# Reading a minibinder's interface with a DUF3885 protein

The surface this binder covers on its target, a DUF3885 domain-containing protein, is made mostly of loops, with contributions from strands and helices. Acidic side chains and arginines lie among tyrosines and phenylalanines. The binder is a 69-residue minibinder that meets this surface with two helices.

Target sequence: MRLNEYMLETFPNLELRPPLFYNGDIGIRFRLGVNYDCNNIYENCPYLEGVYNRAITLFRSLHATEDDIYIVVDVNEYADGETFKHKLNIFSKYVKAKSDLFKLQKNTIPYVFPEDNKDGVYKMHRYILKCKVSDLKYIPMLKAICNQDMGIKPHIFHRVYFINSNKNTIFHVYDDRGCDVLATSPNTIRDVYHTYKDWILEYDRNKIDKVFN

Starting binder sequence: DRFVDLEFPGLTFRFRRTRNSRRIASRLITKLSDAAPQIESGEGLPDIFFFIPRFFRRLGTEFSFRFRR

Co-folded model of the target and the binder:
Amino acid sequence: MRLNEYMLETFPNLELRPPLFYNGDIGIRFRLGVNYDCNNIYENCPYLEGVYNRAITLFRSLHATEDDIYIVVDVNEYADGETFKHKLNIFSKYVKAKSDLFKLQKNTIPYVFPEDNKDGVYKMHRYILKCKVSDLKYIPMLKAICNQDMGIKPHIFHRVYFINSNKNTIFHVYDDRGCDVLATSPNTIRDVYHTYKDWILEYDRNKIDKVFN
Amino acid sequence: DRFVDLEFPGLTFRFRRTRNSRRIASRLITKLSDAAPQIESGEGLPDIFFFIPRFFRRLGTEFSFRFRR
């Protein structure tokens, strides 16, 4: 099934854009980063190891090995002094089987914040690959997402959504700060809510508790 | 002319204008939007360091923000 057909059927009123937590009715926002110190960030530092552990743990709790997922990568194109010349290598780096890469789809769509793009210079390229969780090197991929803006390589600067079509969940790790999880019902992610309750962002806890208590 | 003011709901950001200002603004909007709070009137913003992107700490003294109202 193509992503647009899946989204219309499963998340019919959801815009797949940030802030994902506030765009859906049933969701959780988790803090990944604890005790950030900008003067003490380096490869394998305790801060980043904690970020990685939370991101990987949440991914594993949301995905079974046999599950089908859409990997959605949104790439911004800037016309004013920068051309889109960078090769997108995320899929070749983090997808195990080259044969899956022939299924990669690309849609060029308007920039998601049209109010900030009135002169039309920004475009967004949405890359979509459907694969099995077992086909994805998700541990190094999640680490690369969390490394963005930290001065640590490898890194991914682009927005990545993981959409599980077996469980009907959306998982979005924005960076070292946190992540959003959406579902189609509270019961789908109620166990994740209870198990990782201490990781819930305090700012949004009362709103989240009303959905799951 | 020396600064760019970027309006975001409940917040205004100011940073120094450069040849990369539009790219910087786009990335700031992206990063702010990922974790955007819903700020109610009359409230402070607890956990403010969660909502401020890491990227903009590298702007140093050329970056500032203020709450509206």
């Amino acid at each position: 099934m193509r992503l647009n057909e899946y989204m219309l059927e499963t998340f019919p009123n959801l815009e797949l854009r940030p802030p994902l937590f506030y765009n859906g009715d049933i969701g959780i926002r988790f803090r990944l980063g604890v005790n950030y110190d900008c003067n003490n960030i380096y490869e394998n530092c305790p801060y980043l190891e904690g970020v990685y552990n939370r991101a990987i743990t949440l991914f594993r709790s949301l995905h079974a090995t046999e599950d089908d997922i859409y990997i959605v990568v949104d790439v911004n194109e800037y016309a004013d002094g920068e051309t889109f010349k960078h090769k997108l290598n995320i899929f070749s780096k983090y997808v195990k089987a080259k044969s899956d890469l022939f299924k990669l789809q690309k849609n060029t769509i308007p920039y998601v914040f049209p109010e900030d793009n009135k002169d039309g210079v920004y475009k967004m390229h949405r890359y979509i690959l459907k694969c099995k969780v077992s086909d994805l090197k998700y541990i190094p991929m999640l680490k690369a997402i969390c490394n963005q803006d930290m001065g640590i390589k490898p890194h991914i600067f682009h927005r990545v959504y993981f959409i599980n079509s077996n469980k009907n969940t959306i998982f979005h790790v924005y960076d070292d700060r946190g992540c959003d999880v959406l579902a189609t019902s509270p019961n789908t992610i109620r166990d994740v809510y209870h198990t990782y309750k201490d990781w819930i962002l305090e700012y949004d806890r009362n709103k989240i508790d009303k959905v799951f208590n | 002319d020396r600064f760019v003011d970027l309006e975001f709901p409940g917040l205004t950001f100011r940073f120094r204008r450069t040849r990369n200002s539009r790219r910087i603004a786009s990335r700031l909007i992206t990063k702010l939007s990922d974790a955007a709070p819903q700020i109610e009137s009359g409230e402070g913003l607890p956990d403010i360091f969660f909502f401020i992107p890491r990227f903009f700490r590298r702007l140093g003294t050329e970056f500032s923000f203020r709450f509206r109202r």

Every structure and binding outcome here is computed, and none has been measured. Each trial makes a mutation in the best design so far and is compared with that design. Mutations are always in the binder, and only improvements are carried forward.

## 1. K31→I

Is K31→I likely to hurt the interaction with the target?

Prediction: Yes, it likely hurts. In the binder's first helix, K31 forms a salt bridge with target D175 and hydrogen bonds to target Q148 and the backbone of Y174. Isoleucine's hydrocarbon side chain can do none of this, which may explain the loss. Its placement is too uncertain to describe new contacts.

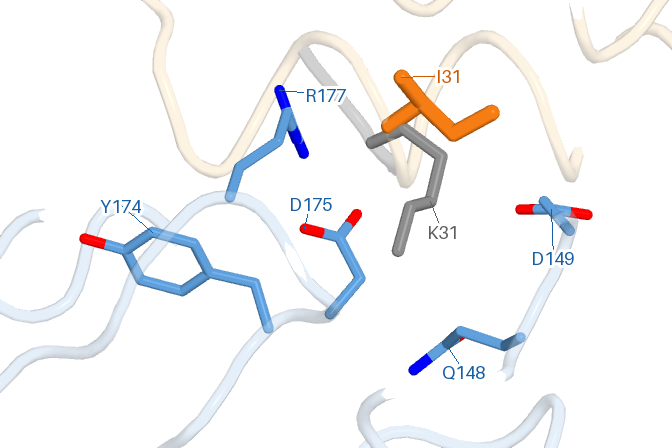
K31→I, with the old side chain in gray, the new one in orange, and target Q148, D149, Y174, D175 and R177 in blue. Only one of the repeated predictions is pictured each time, with dashes for its possible hydrogen bonds; the text counts only contacts that most of the models share.

## 2. A36→D

Does A36→D hurt or help binding to the target?

Prediction: Neither. Binder A36, in the first helix, rests against target P19, and its backbone hydrogen bonds to target R29. Aspartate only grazes target Y22, R29 and Y203, and the binder shifts. Binder P37 and Q38 lose contacts with target Y203, while binder D47 gains a salt bridge with target R177. These changes may offset one another, and A36 stays.

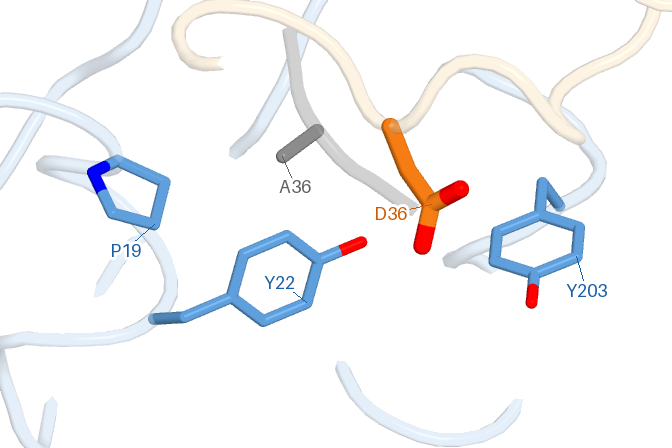
A36→D, shown with target P19, Y22 and Y203.

## 3. K31→N

Is the K31→N variant predicted to be the better binder?

Prediction: No, it is predicted to be worse. As with isoleucine, the model gives no reliable placement. Asparagine can form hydrogen bonds, but it is short and neutral. Together, the substitutions suggest that this position needs lysine's reach and positive charge to engage target D175.

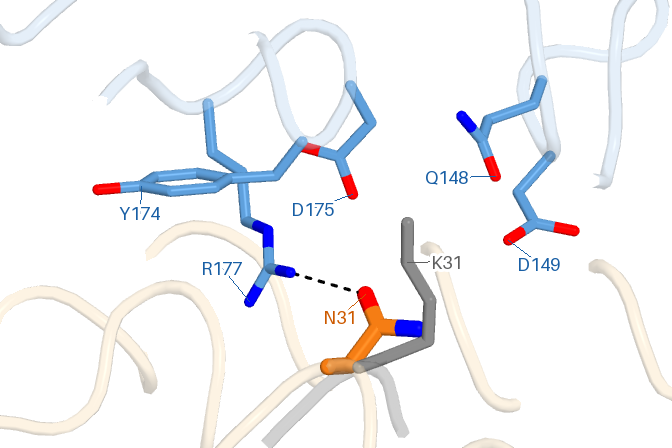
K31→N, shown with target Q148, Y174, D175 and R177.

## 4. I29→R

Is binding better after I29→R, or not?

Prediction: Better, yes. Binder I29, in the first helix, lies against target F113 and D116. Arginine preserves that packing and adds salt bridges with target E115 and D116. Its long stem probably does the isoleucine's job while its charged tip complements the acids. R29 is carried forward in the binder.

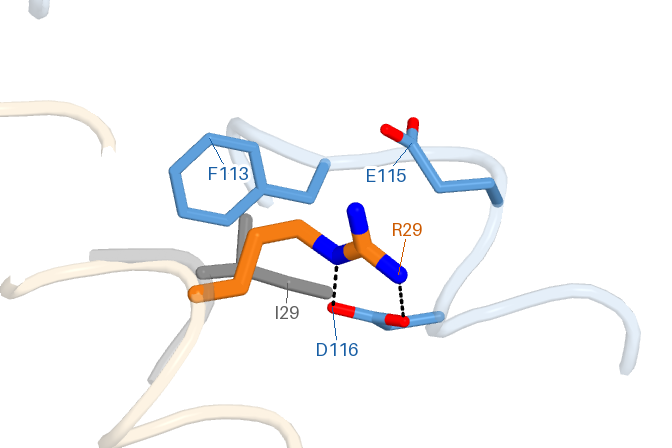
I29→R, shown with target F113, E115 and D116.

## 5. R54→K

Does R54→K make the binder bind the target better?

Prediction: No, binding is expected to stay about the same. From the second helix, binder R54 contacts target Y36 and M150 and forms a salt bridge with target D176. Lysine reproduces all of this, so either long, positive side chain appears to serve. R54 remains.

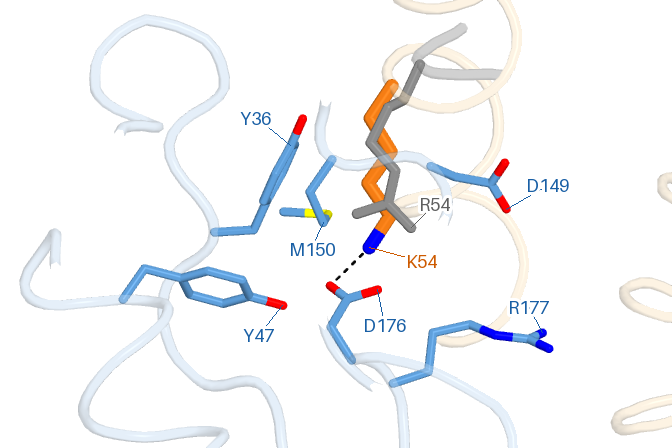
R54→K, shown with target Y36, M150 and D176.

## 6. R22→K

Would you expect R22→K to hurt the interaction?

Prediction: No, the interaction probably stays the same. Binder R22, in the first helix, pairs with target D119 and hydrogen bonds to target Y122 and the backbone of D116. Lysine retains only the packing against Y122. The lost polar contacts seem to add little, perhaps because water competes for them. R22 is kept.

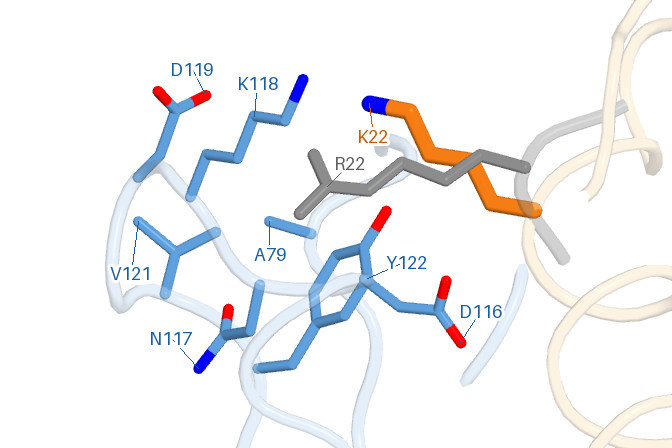
R22→K, shown with target D116, D119 and Y122.

## 7. R58→N

Does R58→N help binding or hurt it?

Prediction: It helps, by a large margin. Binder R58, in the second helix, leans on target D149 and M150 without forming a salt bridge. Asparagine instead hydrogen bonds to the backbone of D149. A short amide may fit this loop better than a long, flexible arginine, which is costly to hold still. N58 is carried forward.

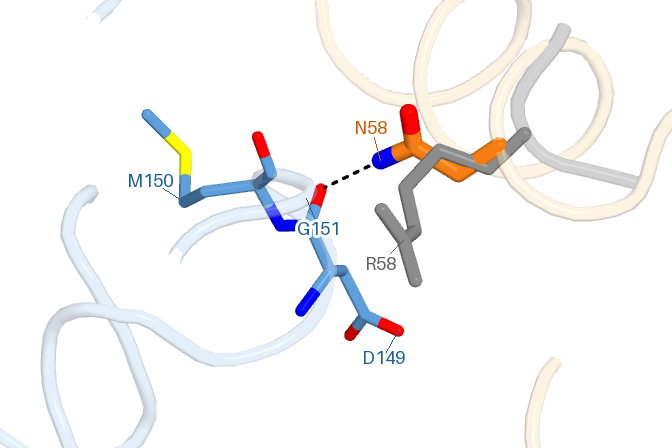
R58→N, shown with target D149, M150 and G151.

## 8. R57→K

Is the R57→K variant predicted to be the better binder here?

Prediction: No, it is predicted to be worse. Binder R57, in the second helix, only brushes target Y36 and C38, and lysine makes no lasting contact with the target. The charge is unchanged, and losing so light a touch does not readily explain the result. R57 stays.

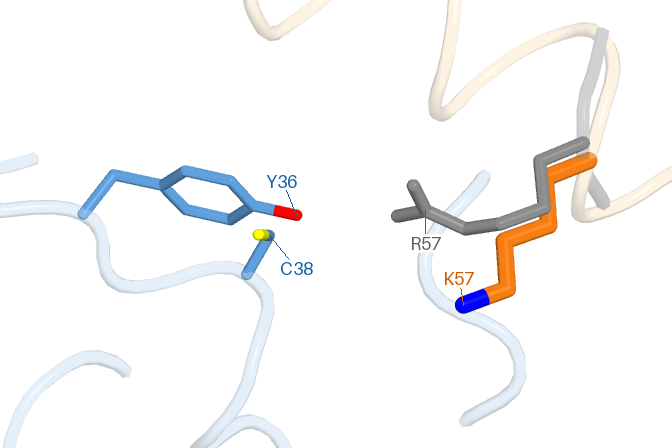
R57→K, shown with target Y36 and C38.

## 9. R23→I

Is binding better after R23→I, or not?

Prediction: It is not; modelled binding is worse. At this first-helix position, arginine and isoleucine both sit against target Y78. Binder R27 loses its hydrogen bond to target Q148, but that also happens in trial 5 at no cost. Positive charge may be useful near the target's acidic loops, though the contacts do not settle the cause. R23 stays.

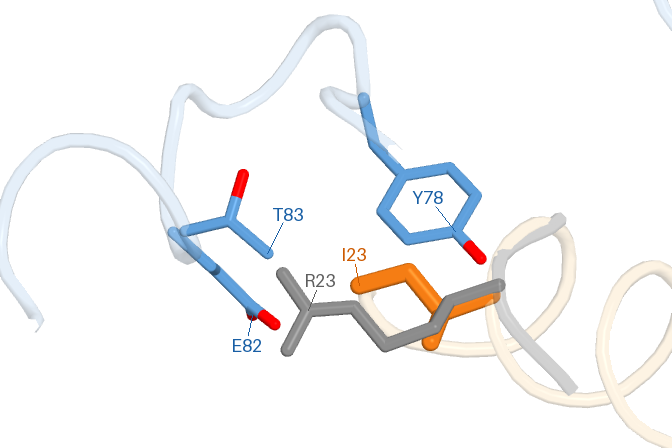
R23→I, shown with target Y78, E82 and T83.

## 10. T30→D

Does T30→D make the binder hold the target more tightly?

Prediction: Yes, computed binding goes up. Binder T30, in the first helix, simply touches target R159. Aspartate forms a salt bridge and a backbone hydrogen bond with that arginine and also meets target F113. The charge pairing is the likely benefit, although binder S26 also changes partners. D30 is carried forward.

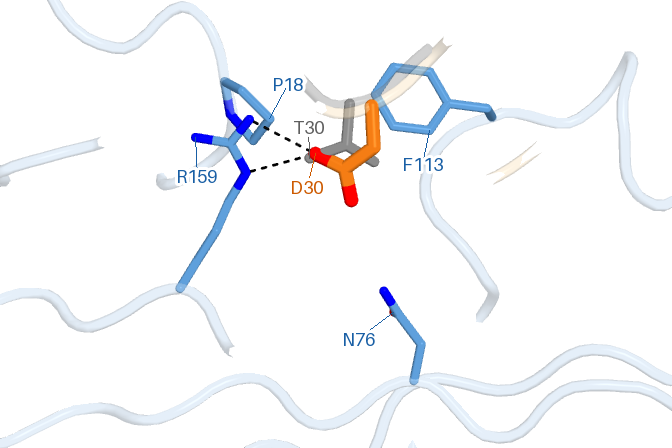
T30→D, shown with target F113 and R159.

## 11. S33→D

Is S33→D likely to weaken the interaction with the target?

Prediction: Yes, it likely weakens it a great deal. Binder S33, in the first helix, rests on target F113. Aspartate keeps that contact and even adds a salt bridge with target R17, so its own contacts do not explain the drop. Another acid beside binder D30 and D34 may crowd too much negative charge together. S33 stays.

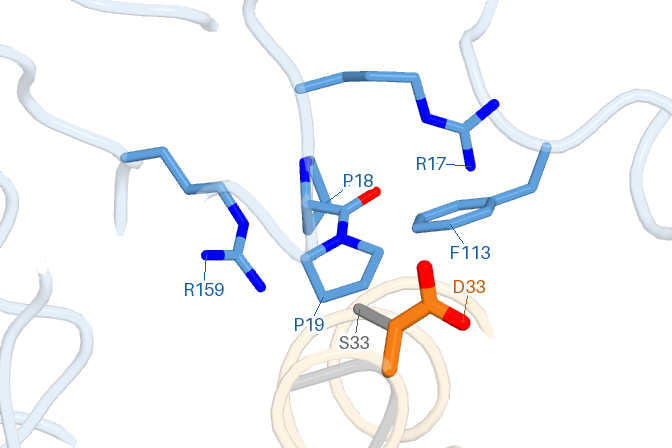
S33→D, shown with target R17, F113 and R159.

## 12. D34→W

Does D34→W hurt or help binding?

Prediction: It hurts. Binder D34, in the first helix, forms a salt bridge with target R159 and lies against target Y174. Tryptophan keeps the backbone hydrogen bond to target R29 and spreads over target R29, Y174, R177 and L201, but gives up the salt bridge. The extra packing apparently fails to make up for it, and D34 stays.

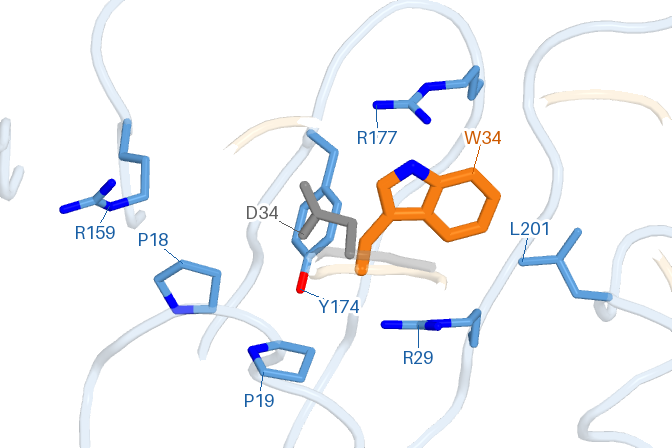
D34→W, shown with target R29, R159, Y174, R177 and L201.

## 13. F55→E

Is the F55→E variant predicted to bind better?

Prediction: No, it is predicted to be far worse. Binder F55, in the second helix, makes only glancing contact with target D149. Glutamate puts a negative charge beside that aspartate, and binder R27 loses contacts with target Q148 and F157. Repulsion may contribute, as may the loss of the aromatic ring. F55 stays.

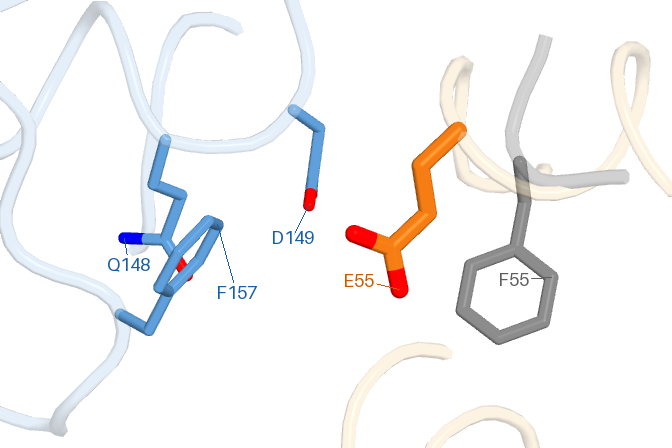
F55→E, shown with target Q148, D149 and F157.

## 14. F55→N

Is binding better after F55→N, or not?

Prediction: It is not; modelled binding is far worse. Asparagine touches target D149 and M150, and its backbone hydrogen bonds to that of D149. Elsewhere, binder D47 loses its salt bridge with target R31. Because a neutral replacement also fares badly, repulsion cannot account for both results at this position. The phenylalanine may instead support the binder's own helix packing, and it stays.

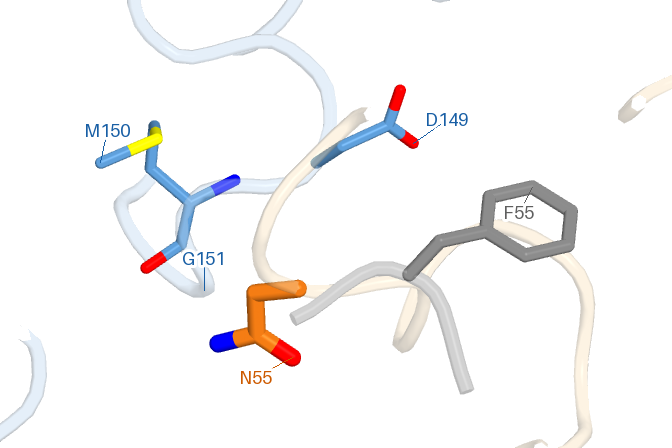
F55→N, shown with target D149, M150 and G151.

## 15. D34→Y

Does D34→Y make the binder bind the target better?

Prediction: No, it is expected to bind worse. Tyrosine contacts target P18, P19, H172 and Y174 and hydrogen bonds to H172. Like tryptophan, it sacrifices the salt bridge with target R159. Both results suggest that a small acid suits this site better than a large ring, and D34 remains.

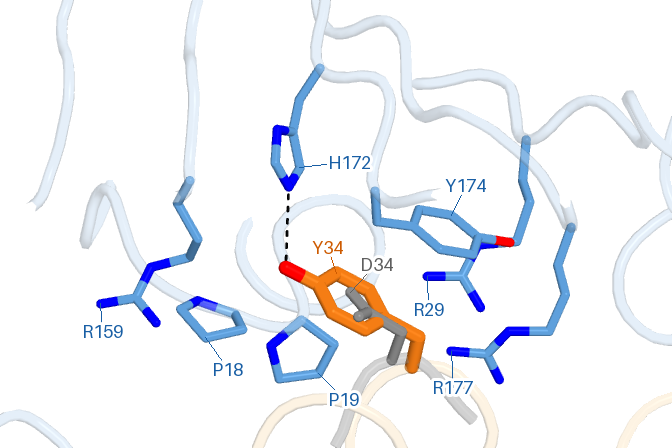
D34→Y, shown with target P18, P19, R159, H172 and Y174.

## 16. R54→S

Would R54→S be likely to hurt the interaction?

Prediction: Yes, it likely hurts. Serine hydrogen bonds to target Y36 but loses arginine's salt bridge with target D176, its contact with M150 and its hydrogen bond to the backbone of D149. Since lysine is tolerated here, length and positive charge are probably what count. R54 stays.

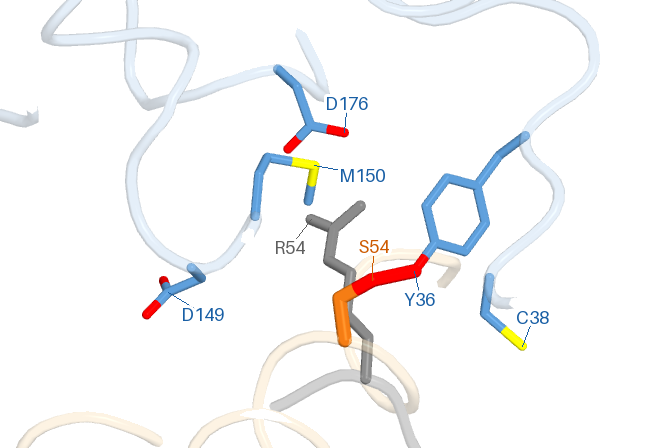
R54→S, shown with target Y36, D149, M150 and D176.

## 17. F13→V

Does F13→V hurt or help binding to the target?

Prediction: It helps. Position 13 lies in the binder's second strand, where neither phenylalanine nor valine keeps in contact with the target. The interface contacts do not explain the gain, which could come indirectly from the binder's fold. V13 is carried forward.

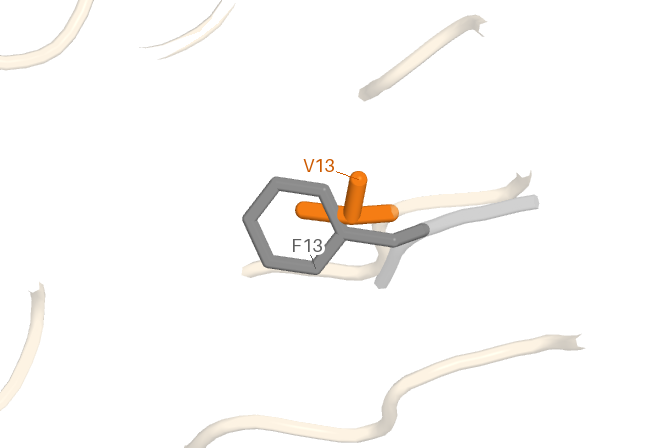
F13→V, with no target residue near enough to be drawn.

## The best design overall

The best design carries F13→V + I29→R + T30→D + R58→N. It is predicted to bind far better than the starting design, and its interface is modelled with confidence.

Final binder sequence: DRFVDLEFPGLTVRFRRTRNSRRIASRLRDKLSDAAPQIESGEGLPDIFFFIPRFFRNLGTEFSFRFRR

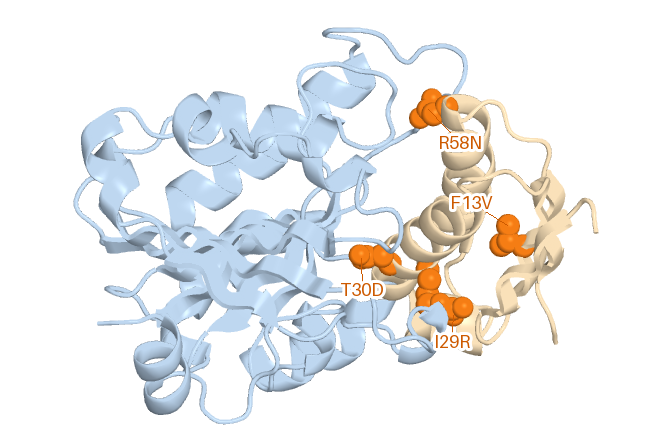
The whole final complex, with the target in pale blue, the binder in pale orange and the side chains that differ from the start as orange spheres.

## What this target wants from a binder

Along the binder's first helix, the predictions favor charges matched to their local partners: arginine at 29 for target E115 and D116, aspartates at 30 and 34 for target R159, and lysine at 31 for target D175. They also prefer arginine to isoleucine at 23, and small, neutral serine to aspartate at 33. Position 22 accepts arginine or lysine. Binder R27 pairs with target D149, though no trial tests its importance.

Along the second helix, they favor a long, positive side chain at 54 for target D176 and asparagine at 58 for the backbone of target D149. Binder F55 and R57 are preferred despite little direct contact, as is V13 away from the interface.

The predictions argue against neutral replacements for binder K31, an acid at 33, large aromatics at 34, a short side chain at 54 and polar replacements for F55. Added contacts alone are a poor guide, since several variants gain packing, a hydrogen bond or a salt bridge and are still predicted to bind worse.